Target, a ThiJ/PfpI family protein from Methanosarcinaceae: MIFNKDSGDLTSNSQEGDQMTGPEYEGKKILLVIAQEQFRDEECFVPKQVFESAGAKVTVAAESENTAKGALGGTIKPDIRISEARIDDYDAIVISGGGGSRKYLWDNHYLRGLVKEADSRKKVISAICISPVVLARAGVLKGKESTVFNSPDTVTELEKYGAVYQDRDVVVSGRVVTGRDPKSAEAFGKAVLKALKKA

Starting design, an 85-residue minibinder: MSDKEIREKALKLMEELGKQPHLKELYEVLMDDGNKEELDEFLDSFIKYFRRKGAETEEELLYALHHYMDVTSIFIIERVKKKKQ

In silico complex, binder last:
């Protein structure tokens, strides 16, 4: 998989830091949560590469440590099970999307608990595609502008839990970052990093 | 492309995408004669999604359709099963 083109930093060499080779986020730890099957490849691999290229350490979690399979045929072996993750070990939780999120993530009580704990401990919380429903059901979107992939029950679910739905590629509400679809994956990853810098 | 053209091309692509194991049941559910209303609703919703992305090529149509089928599959299948109980 090739990352999509960069978006908002076309001509800037980022005079704020080194070139993109520097370890700007060295020491930052990110928990990347994916569905065991049918995770959306772009929404896993693109943000992962964005984080790692910036020097952050990414731990991949799924229901089990068995190799996870993406909707487009990509594979990745999770580092840990969601049930084993401790939010204190991480500065951010990032939840990829894909159709499998409905089966593996939406009703995962361990994941919902991690999101609630991340909120109470003021960690960066993020989700993309249909996975913002996990955030909504955990109660962390109440009163917050957020986005989600618009399918028959996703927007209504966000609004049921008090989110203010926005049809934009990426929506940032303090420490909460939501992304809409696979084409938003790079911008979503960059927004998570930006939120980490402010945290 | 017109909405009619998008519908016709999407139906053809759904047949090919439905050969993939994880999309097969969705395809069978949507093509069942008893589920015409679900198929029409799926296609109407997909067309709105596709046009909102500003996409125009057949390659873009396939990419968008694959994604839309993937993220809606479980929801649609479960809804149809409940209606038949």
């Amino acid at each position: 998989m090739i990352f999509n083109k960069d978006s908002g930093d076309l001509t800037s060499n980022s005079q704020e830091g080194d070139q993109m080779t520097g370890p700007e986020y060295e020491g930052k730890k990110i928990l990347l949560v994916i569905a065991q099957e049918q995770f959306r490849d772009e929404e896993c691999f693109v943000p992962k590469q964005v984080f790692e290229s910036a020097g952050a350490k990414v731990t991949v979690a799924a229901e089990s440590e068995n190799t996870a399979k993406g909707a487009l045929g990509g594979t990745i072996k999770p580092d840990i099970r969601i049930s084993e993750a401790r939010i204190d070990d991480y500065d951010a939780i990032v939840i990829s999307g894909g159709g499998g999120s409905r089966k593996y993530l939406w009703d995962n009580h361990y994941l919902r608990g991690l999101v609630k704990e991340a909120d109470s401990r003021k960690k960066v919380i993020s989700a993309i595609c249909i996975s913002p429903v996990v955030l909504a059901r955990a109660g962390v979107l109440k009163g917050k502008e957020s986005t989600v992939f618009n399918s028959p029950d996703t927007v209504t679910e966000l609004e049921k839990y008090g989110a203010v739905y926005q049809d934009r590629d990426v929506v940032v509400s303090g420490r909460v970052v939501t992304g809409r679809d696979p084409k938003s994956a790079e911008a979503f990853g960059k927004a998570v990093l930006k939120a980490l810098k402010k945290a | 492309m017109s909405d009619k053209e998008i519908r016709e091309k999407a139906l053809k692509l759904m047949e090919e995408l439905g050969k993939q194991p994880h999309l097969k049941e969705l395809y069978e559910v949507l093509m069942d004669d008893g589920n015409k209303e679900e198929l029409d609703e799926f296609l109407d919703s997909f067309i709105k999604y596709f046009r909102r992305k500003g996409a125009e090529t057949e390659e873009e149509l396939l990419y968008a359709l694959h994604h839309y089928m993937d993220v809606t599959s479980i929801f649609i299948i479960e809804r149809v099963k409940k209606k038949k109980q």

The site on the target was built from loops and parts of helices. It offered a nonpolar patch around F149 and P182, exposed backbone at G98 and G99, and many polar or charged side chains, including Q38, R40, E42, R102, D153, D167, D181 and K183.

The starting binder met this surface mainly with helix 4, from Y63 to F75. Its helix 3 contributed Y49, R52 and K53, and its helix 2 contributed H22. All structures and changes in binding described here were computed, not measured.

## Round 1: H67F + F75Y

With H67F + F75Y adopted, the target was predicted to be held more tightly than by the starting design. Both positions lay on binder helix 4. H67 had rested against target R40, F149 and P182, and F67 kept those neighbours while also reaching C129. Binder F75 had touched target R102, P152 and D153, whereas Y75 kept only P152 and D153.

Phenylalanine is larger and less polar than histidine, so it plausibly suited the nonpolar patch better, although the two replacements were not tested separately. This variant became the reference, the best design so far and the base for the next round.

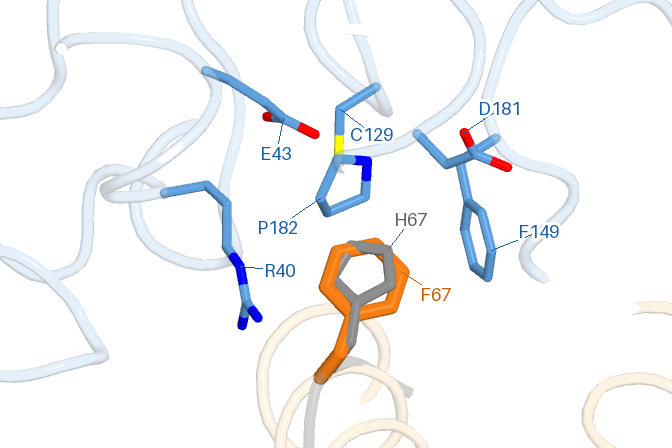
Binder H67F, with the old side chain in gray, the new one in orange, and target R40, E43, C129, F149, D181 and P182 in blue. Here and below, any dashes link polar atoms that lie close in one sampled model; a bond that most other predictions lack is treated as absent in the text.

## Round 2: R52N

The R52N variant brought no predicted gain and no loss. On binder helix 3, R52 had formed a salt bridge with target D167. The shorter, neutral asparagine made no lasting contact with the target, while elsewhere binder H66 settled against target A71.

An exposed salt bridge often contributes little, because both charges interact well with water when apart, and that may have applied here. The reference kept R52.

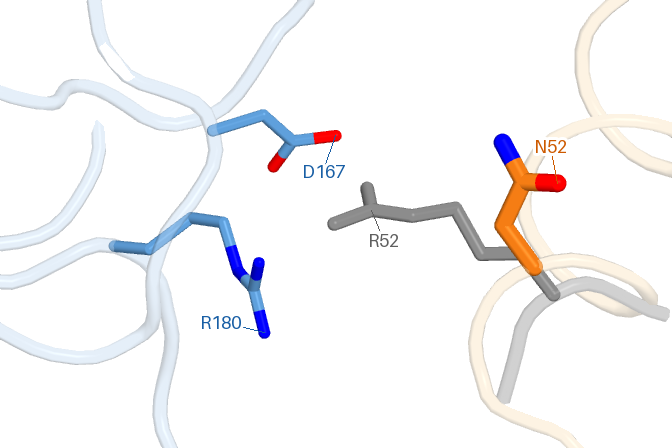
Binder R52N, shown with target D167 and R180.

## Round 3: Y49E

Computed binding strength for the Y49E variant seemed level with the reference. Y49, on binder helix 3, had leaned on target F149. Glutamate maintained that contact but brought its negative charge near target D181. Elsewhere, binder D70 gained a hydrogen bond to target Q38 and binder E78 a salt bridge to target R102, while binder V71 lost its backbone hydrogen bond to that arginine.

These gains and losses may have cancelled, and an aromatic ring did not appear essential at position 49. The replacement was not carried forward.

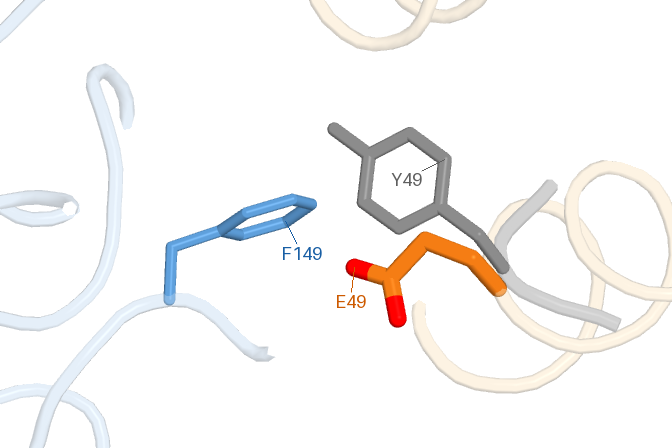
Binder Y49E beside target F149.

## Round 4: Y68F + I74D

Under Y68F + I74D, the predicted affinity moved downward. On binder helix 4, position 68 lost its hydroxyl but stayed against target F149. Position 74 still touched target R102, yet the new aspartate formed no salt bridge with it.

Isoleucine can cover the nonpolar stem of an arginine, whereas aspartate offers less surface and is costly to withdraw from water. That is a reasonable explanation, but a contribution from Y68F could not be excluded. Neither replacement was kept.

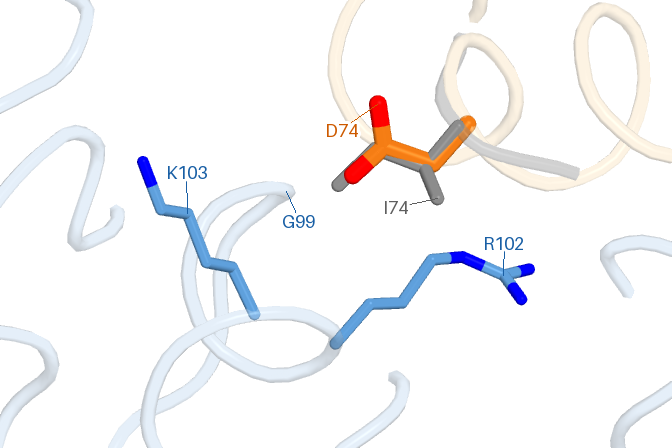
Binder I74D, shown with target G99, R102 and K103.

## Round 5: Y75D

With Y75D in place, the target was expected to be held more weakly. Binder Y75 had lain across target P152 and D153. Aspartate gave up that packing and formed a salt bridge with target R102, but it also sat close to the negative charge of D153. Binder D70 gained a hydrogen bond to target Q38.

Repulsion from D153 and the lost proline contact probably outweighed the new polar interactions. A charge has to be judged against all its neighbours, including those it does not pair with. The reference kept Y75.

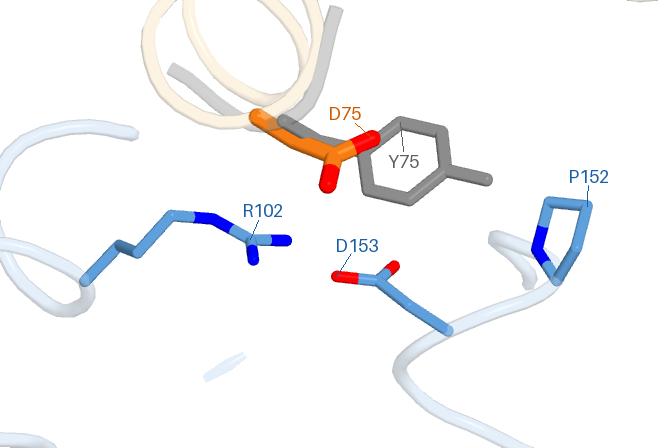
Binder Y75D among target R102, P152 and D153.

## Round 6: R52K + Y75H

The R52K + Y75H variant was modelled as neither a gain nor a loss. Binder K52 preserved the salt bridge to target D167. Binder H75 preserved the contacts with target P152 and D153 and added a hydrogen bond to the latter. Elsewhere, binder H66 met target A71, and the backbone hydrogen bond between binder V71 and target R102 disappeared.

Each replacement conserved the main feature of the old residue, a positive charge or a flat ring, which may be why so little changed. The reference stayed as it was.

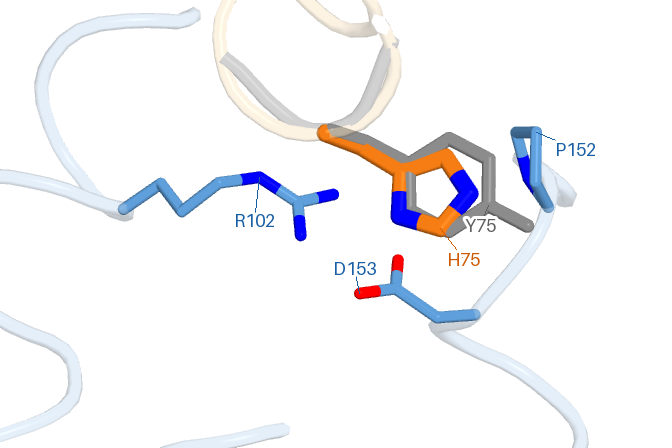
Binder Y75H, shown with target R102, P152 and D153.

## Round 7: F67L + V71R

Predicted binding strength for the F67L + V71R variant seemed far lower than for the reference. These residues sat one turn apart on binder helix 4. F67 had contacted target R40, C129, F149 and P182, and V71 had fitted against target G98 and F149.

The variant could not be placed reliably on the target, so there were no new contacts to interpret. A long, charged arginine may have been hard to accommodate in the space of a valine, but the effect of F67L was not separated from it. Both were discarded.

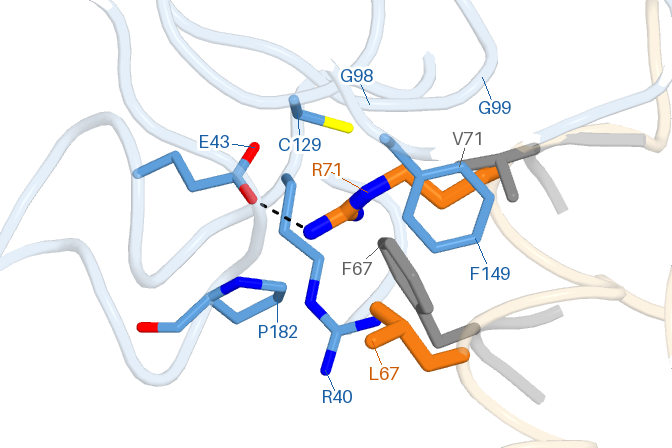
Binder F67L + V71R, shown with target R40, G98, G99, C129, F149 and P182.

## Round 8: H66F + I74V

Under H66F + I74V, the computed affinity fell. On binder helix 4, H66 had only grazed target A71 and L72, and phenylalanine made firmer contact with L72. Binder V74 remained against target R102, with one carbon fewer than isoleucine.

The contacts did not explain the decline. Both variants that replaced I74 fared worse, which hinted that its nonpolar bulk mattered, but each carried a second replacement. The reference was unchanged.

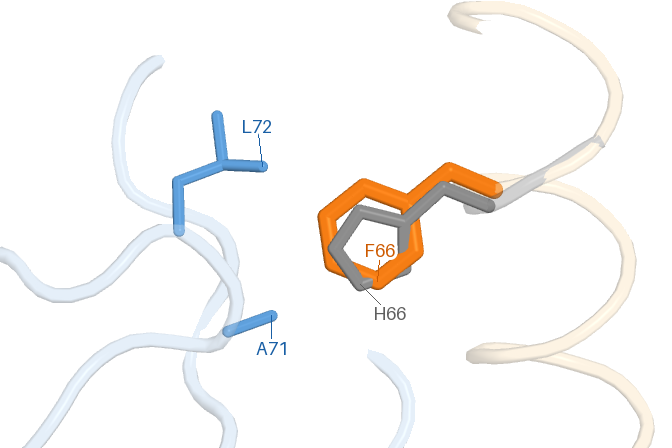
Binder H66F beside target A71 and L72.

## Round 9: H22V + V71L

With H22V + V71L, the prediction was a much weaker hold on the target. On binder helix 2, H22 had touched and hydrogen-bonded to target Q38, whereas valine found no stable partner. Binder L71 kept the contacts with target G98 and F149 and extended to C129 and I130.

Its neighbours on helix 4 lost ground, however. Binder D70 traded its hydrogen bond to the target G99 backbone for one to Q38, binder I74 left target R102, and binder Y75 left target D153. The larger leucine may have propped the helix away from the surface, though losing the contact at position 22 could also have mattered. The pair was rejected.

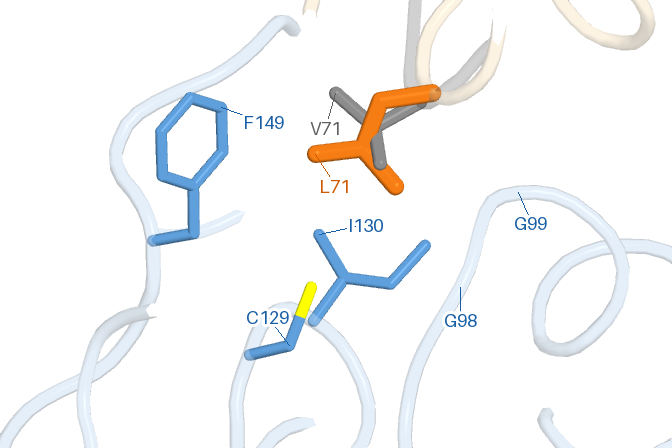
Binder V71L among target G98, G99, C129, I130 and F149.

## Round 10: Y63E + Y68F

The Y63E + Y68F variant was one to drop, predicted to bind far worse. On binder helix 4, Y63 had hydrogen-bonded to target R40 and E42. Glutamate merely brushed R40, while binder F68 stayed against target F149.

A tyrosine hydroxyl can both donate and accept hydrogen bonds, which suits a neighbouring arginine and glutamate. Glutamate is shorter and would tend to repel target E42. This made Y63E the likelier cause, although Y68F had also appeared in the weaker variant of round 4 and was never tested alone. The reference kept both tyrosines.

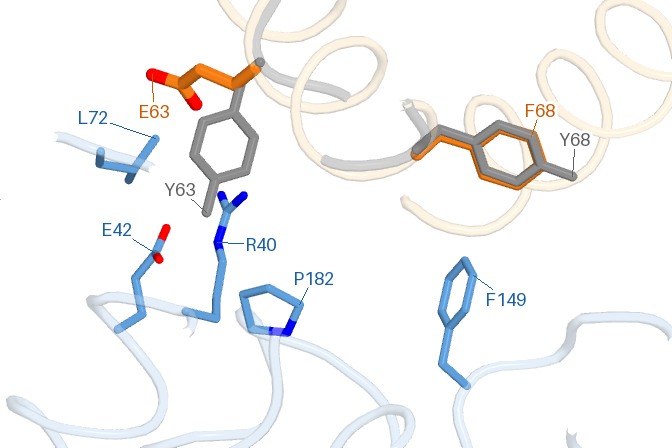
Binder Y63E + Y68F, shown with target R40, E42, L72, F149 and P182.

## Round 11: Y49V + Y75E

Modelled binding strength for the Y49V + Y75E variant came out far below the reference. Binder V49 still touched target F149, as the tyrosine had. Binder E75 lost the contact with target P152 and lay against D153, acid beside acid.

This echoed round 5, now without a compensating salt bridge to target R102, and supported the inference that negative charge was unwelcome at position 75. The smaller side chain at 49 may have added to the loss. Neither replacement was retained.

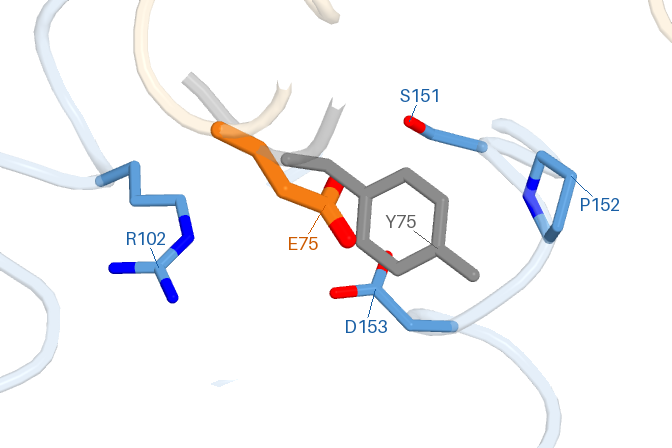
Binder Y75E, shown with target R102, S151, P152 and D153.

## Round 12: R52E

Under R52E, the predicted affinity hardly moved. Reversing the charge on binder helix 3 exchanged the salt bridge with target D167 for a like-charge approach to the same residue.

Arginine, asparagine, lysine and glutamate had now all performed similarly at position 52. The likeliest reading was that water screened this spot well enough for neither attraction nor repulsion to count for much. The reference again kept R52.

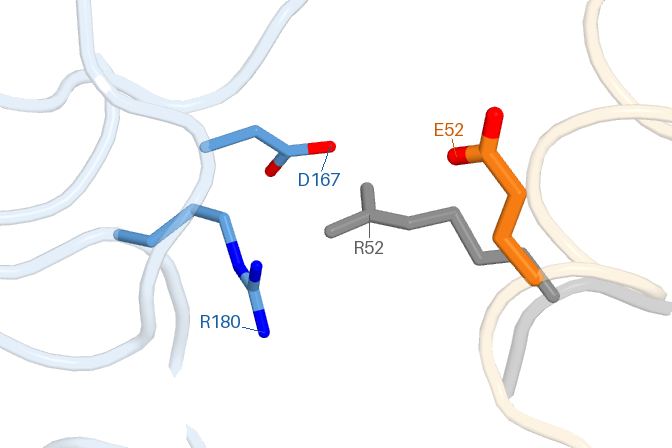
Binder R52E near target D167 and R180.

## Round 13: K53E + Y75A

With K53E + Y75A adopted, the target was expected to be held more tightly. On binder helix 3, K53 had paired with target D181 in the starting design but had no persistent contact in the reference. E53 formed a salt bridge and a backbone hydrogen bond with target K183, despite lying near D181.

Binder A75 kept the contact with target P152 and released D153. Binder T72 now also touched P152, binder E78 paired with target R102, and binder H66 met target A71, while binder V71 lost its backbone hydrogen bond to R102.

The gain could have come from the new charge pair, from a small alanine letting helix 4 settle differently, or from both. The two replacements entered the reference together.

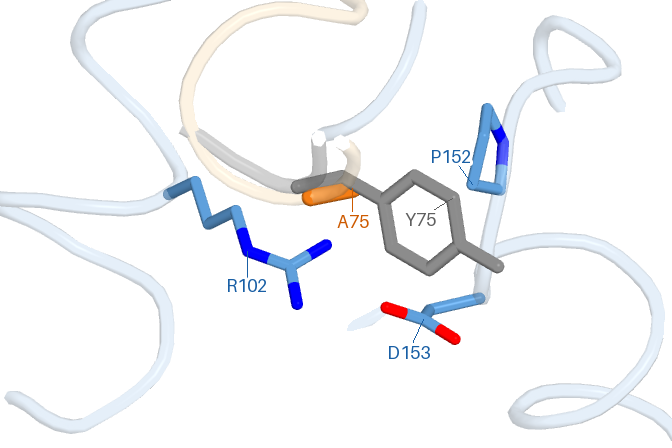
Binder Y75A, shown with target R102, P152 and D153.

## Round 14: H22F

The H22F variant was a keeper, predicted to bind the target better. In the current reference, binder H22 touched target Q38 without its earlier hydrogen bond. Phenylalanine kept that contact and reached target G99, and binder D70 gained both packing and a hydrogen bond with Q38.

Glycine leaves its backbone open to a flat ring, so the larger, less polar side chain plausibly covered this surface better. As the only replacement, H22F could take the credit, and it joined the reference.

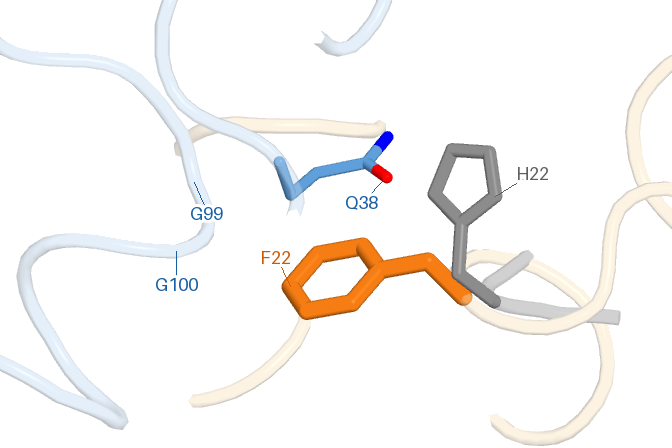
Binder H22F beside target Q38, G99 and G100.

## Round 15: F22L + F67V

Computed binding strength for the F22L + F67V variant seemed on a par with the reference. Binder L22 kept target Q38 but exchanged G99 for A71. Binder V67 kept target R40, F149 and P182 and lost C129.

Other contacts shifted too. Binder H66 took over from Y63 in hydrogen-bonding to target R40, Y63 leaned on target E42, and binder R52 touched target R180. Binder D70 and V71 lost their packing against target Q38 and G98, respectively.

Smaller nonpolar residues thus appeared tolerable at both positions, at least together, which cast more suspicion on V71R in round 7. The reference kept both phenylalanines.

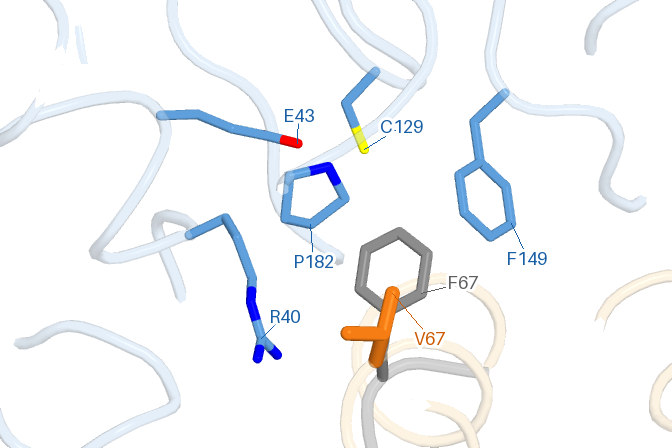
Binder F67V, shown with target R40, E43, C129, F149 and P182.

## The resulting design

The best design was the reference from round 14, carrying H22F + K53E + H67F + F75A relative to the start. It was predicted to bind far better than the starting design, and its interface was modelled with confidence.

Final sequence: MSDKEIREKALKLMEELGKQPFLKELYEVLMDDGNKEELDEFLDSFIKYFRREGAETEEELLYALHFYMDVTSIAIIERVKKKKQ

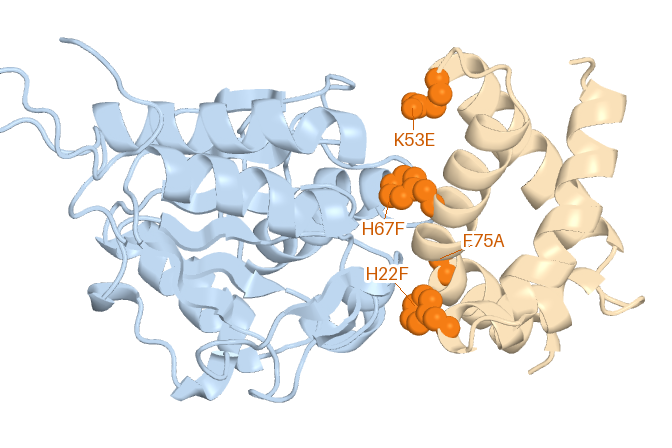
The whole final complex, with the target in pale blue, the binder in pale orange, and the side chains that differ from the start as orange spheres.

## What this target wants from a binder

The predictions favored a nonpolar core around target F149, supplied by binder F67, Y68 and V71 with support from Y49. Position 67 suited phenylalanine, with valine tolerated alongside F22L. Position 71 did best as a compact valine. At position 22, phenylalanine over target Q38 and G99 gave the only improvement traced to a single replacement.

Around that core, the favored design used binder Y63 to bridge target R40 and E42, binder D70 to hydrogen-bond to target Q38 and the G99 backbone, and binder I74 and E78 to engage target R102. Binder position 75 preferred an uncharged residue against target P152, and alanine there did best when combined with binder E53 facing target K183. Position 52 was indifferent to the charges tried.

The clearest thing to avoid was an acid at binder position 75, next to target D153. The predictions also argued against enlarging V71, replacing Y63 with glutamate, and shrinking or charging I74, although each of those warnings came from paired replacements.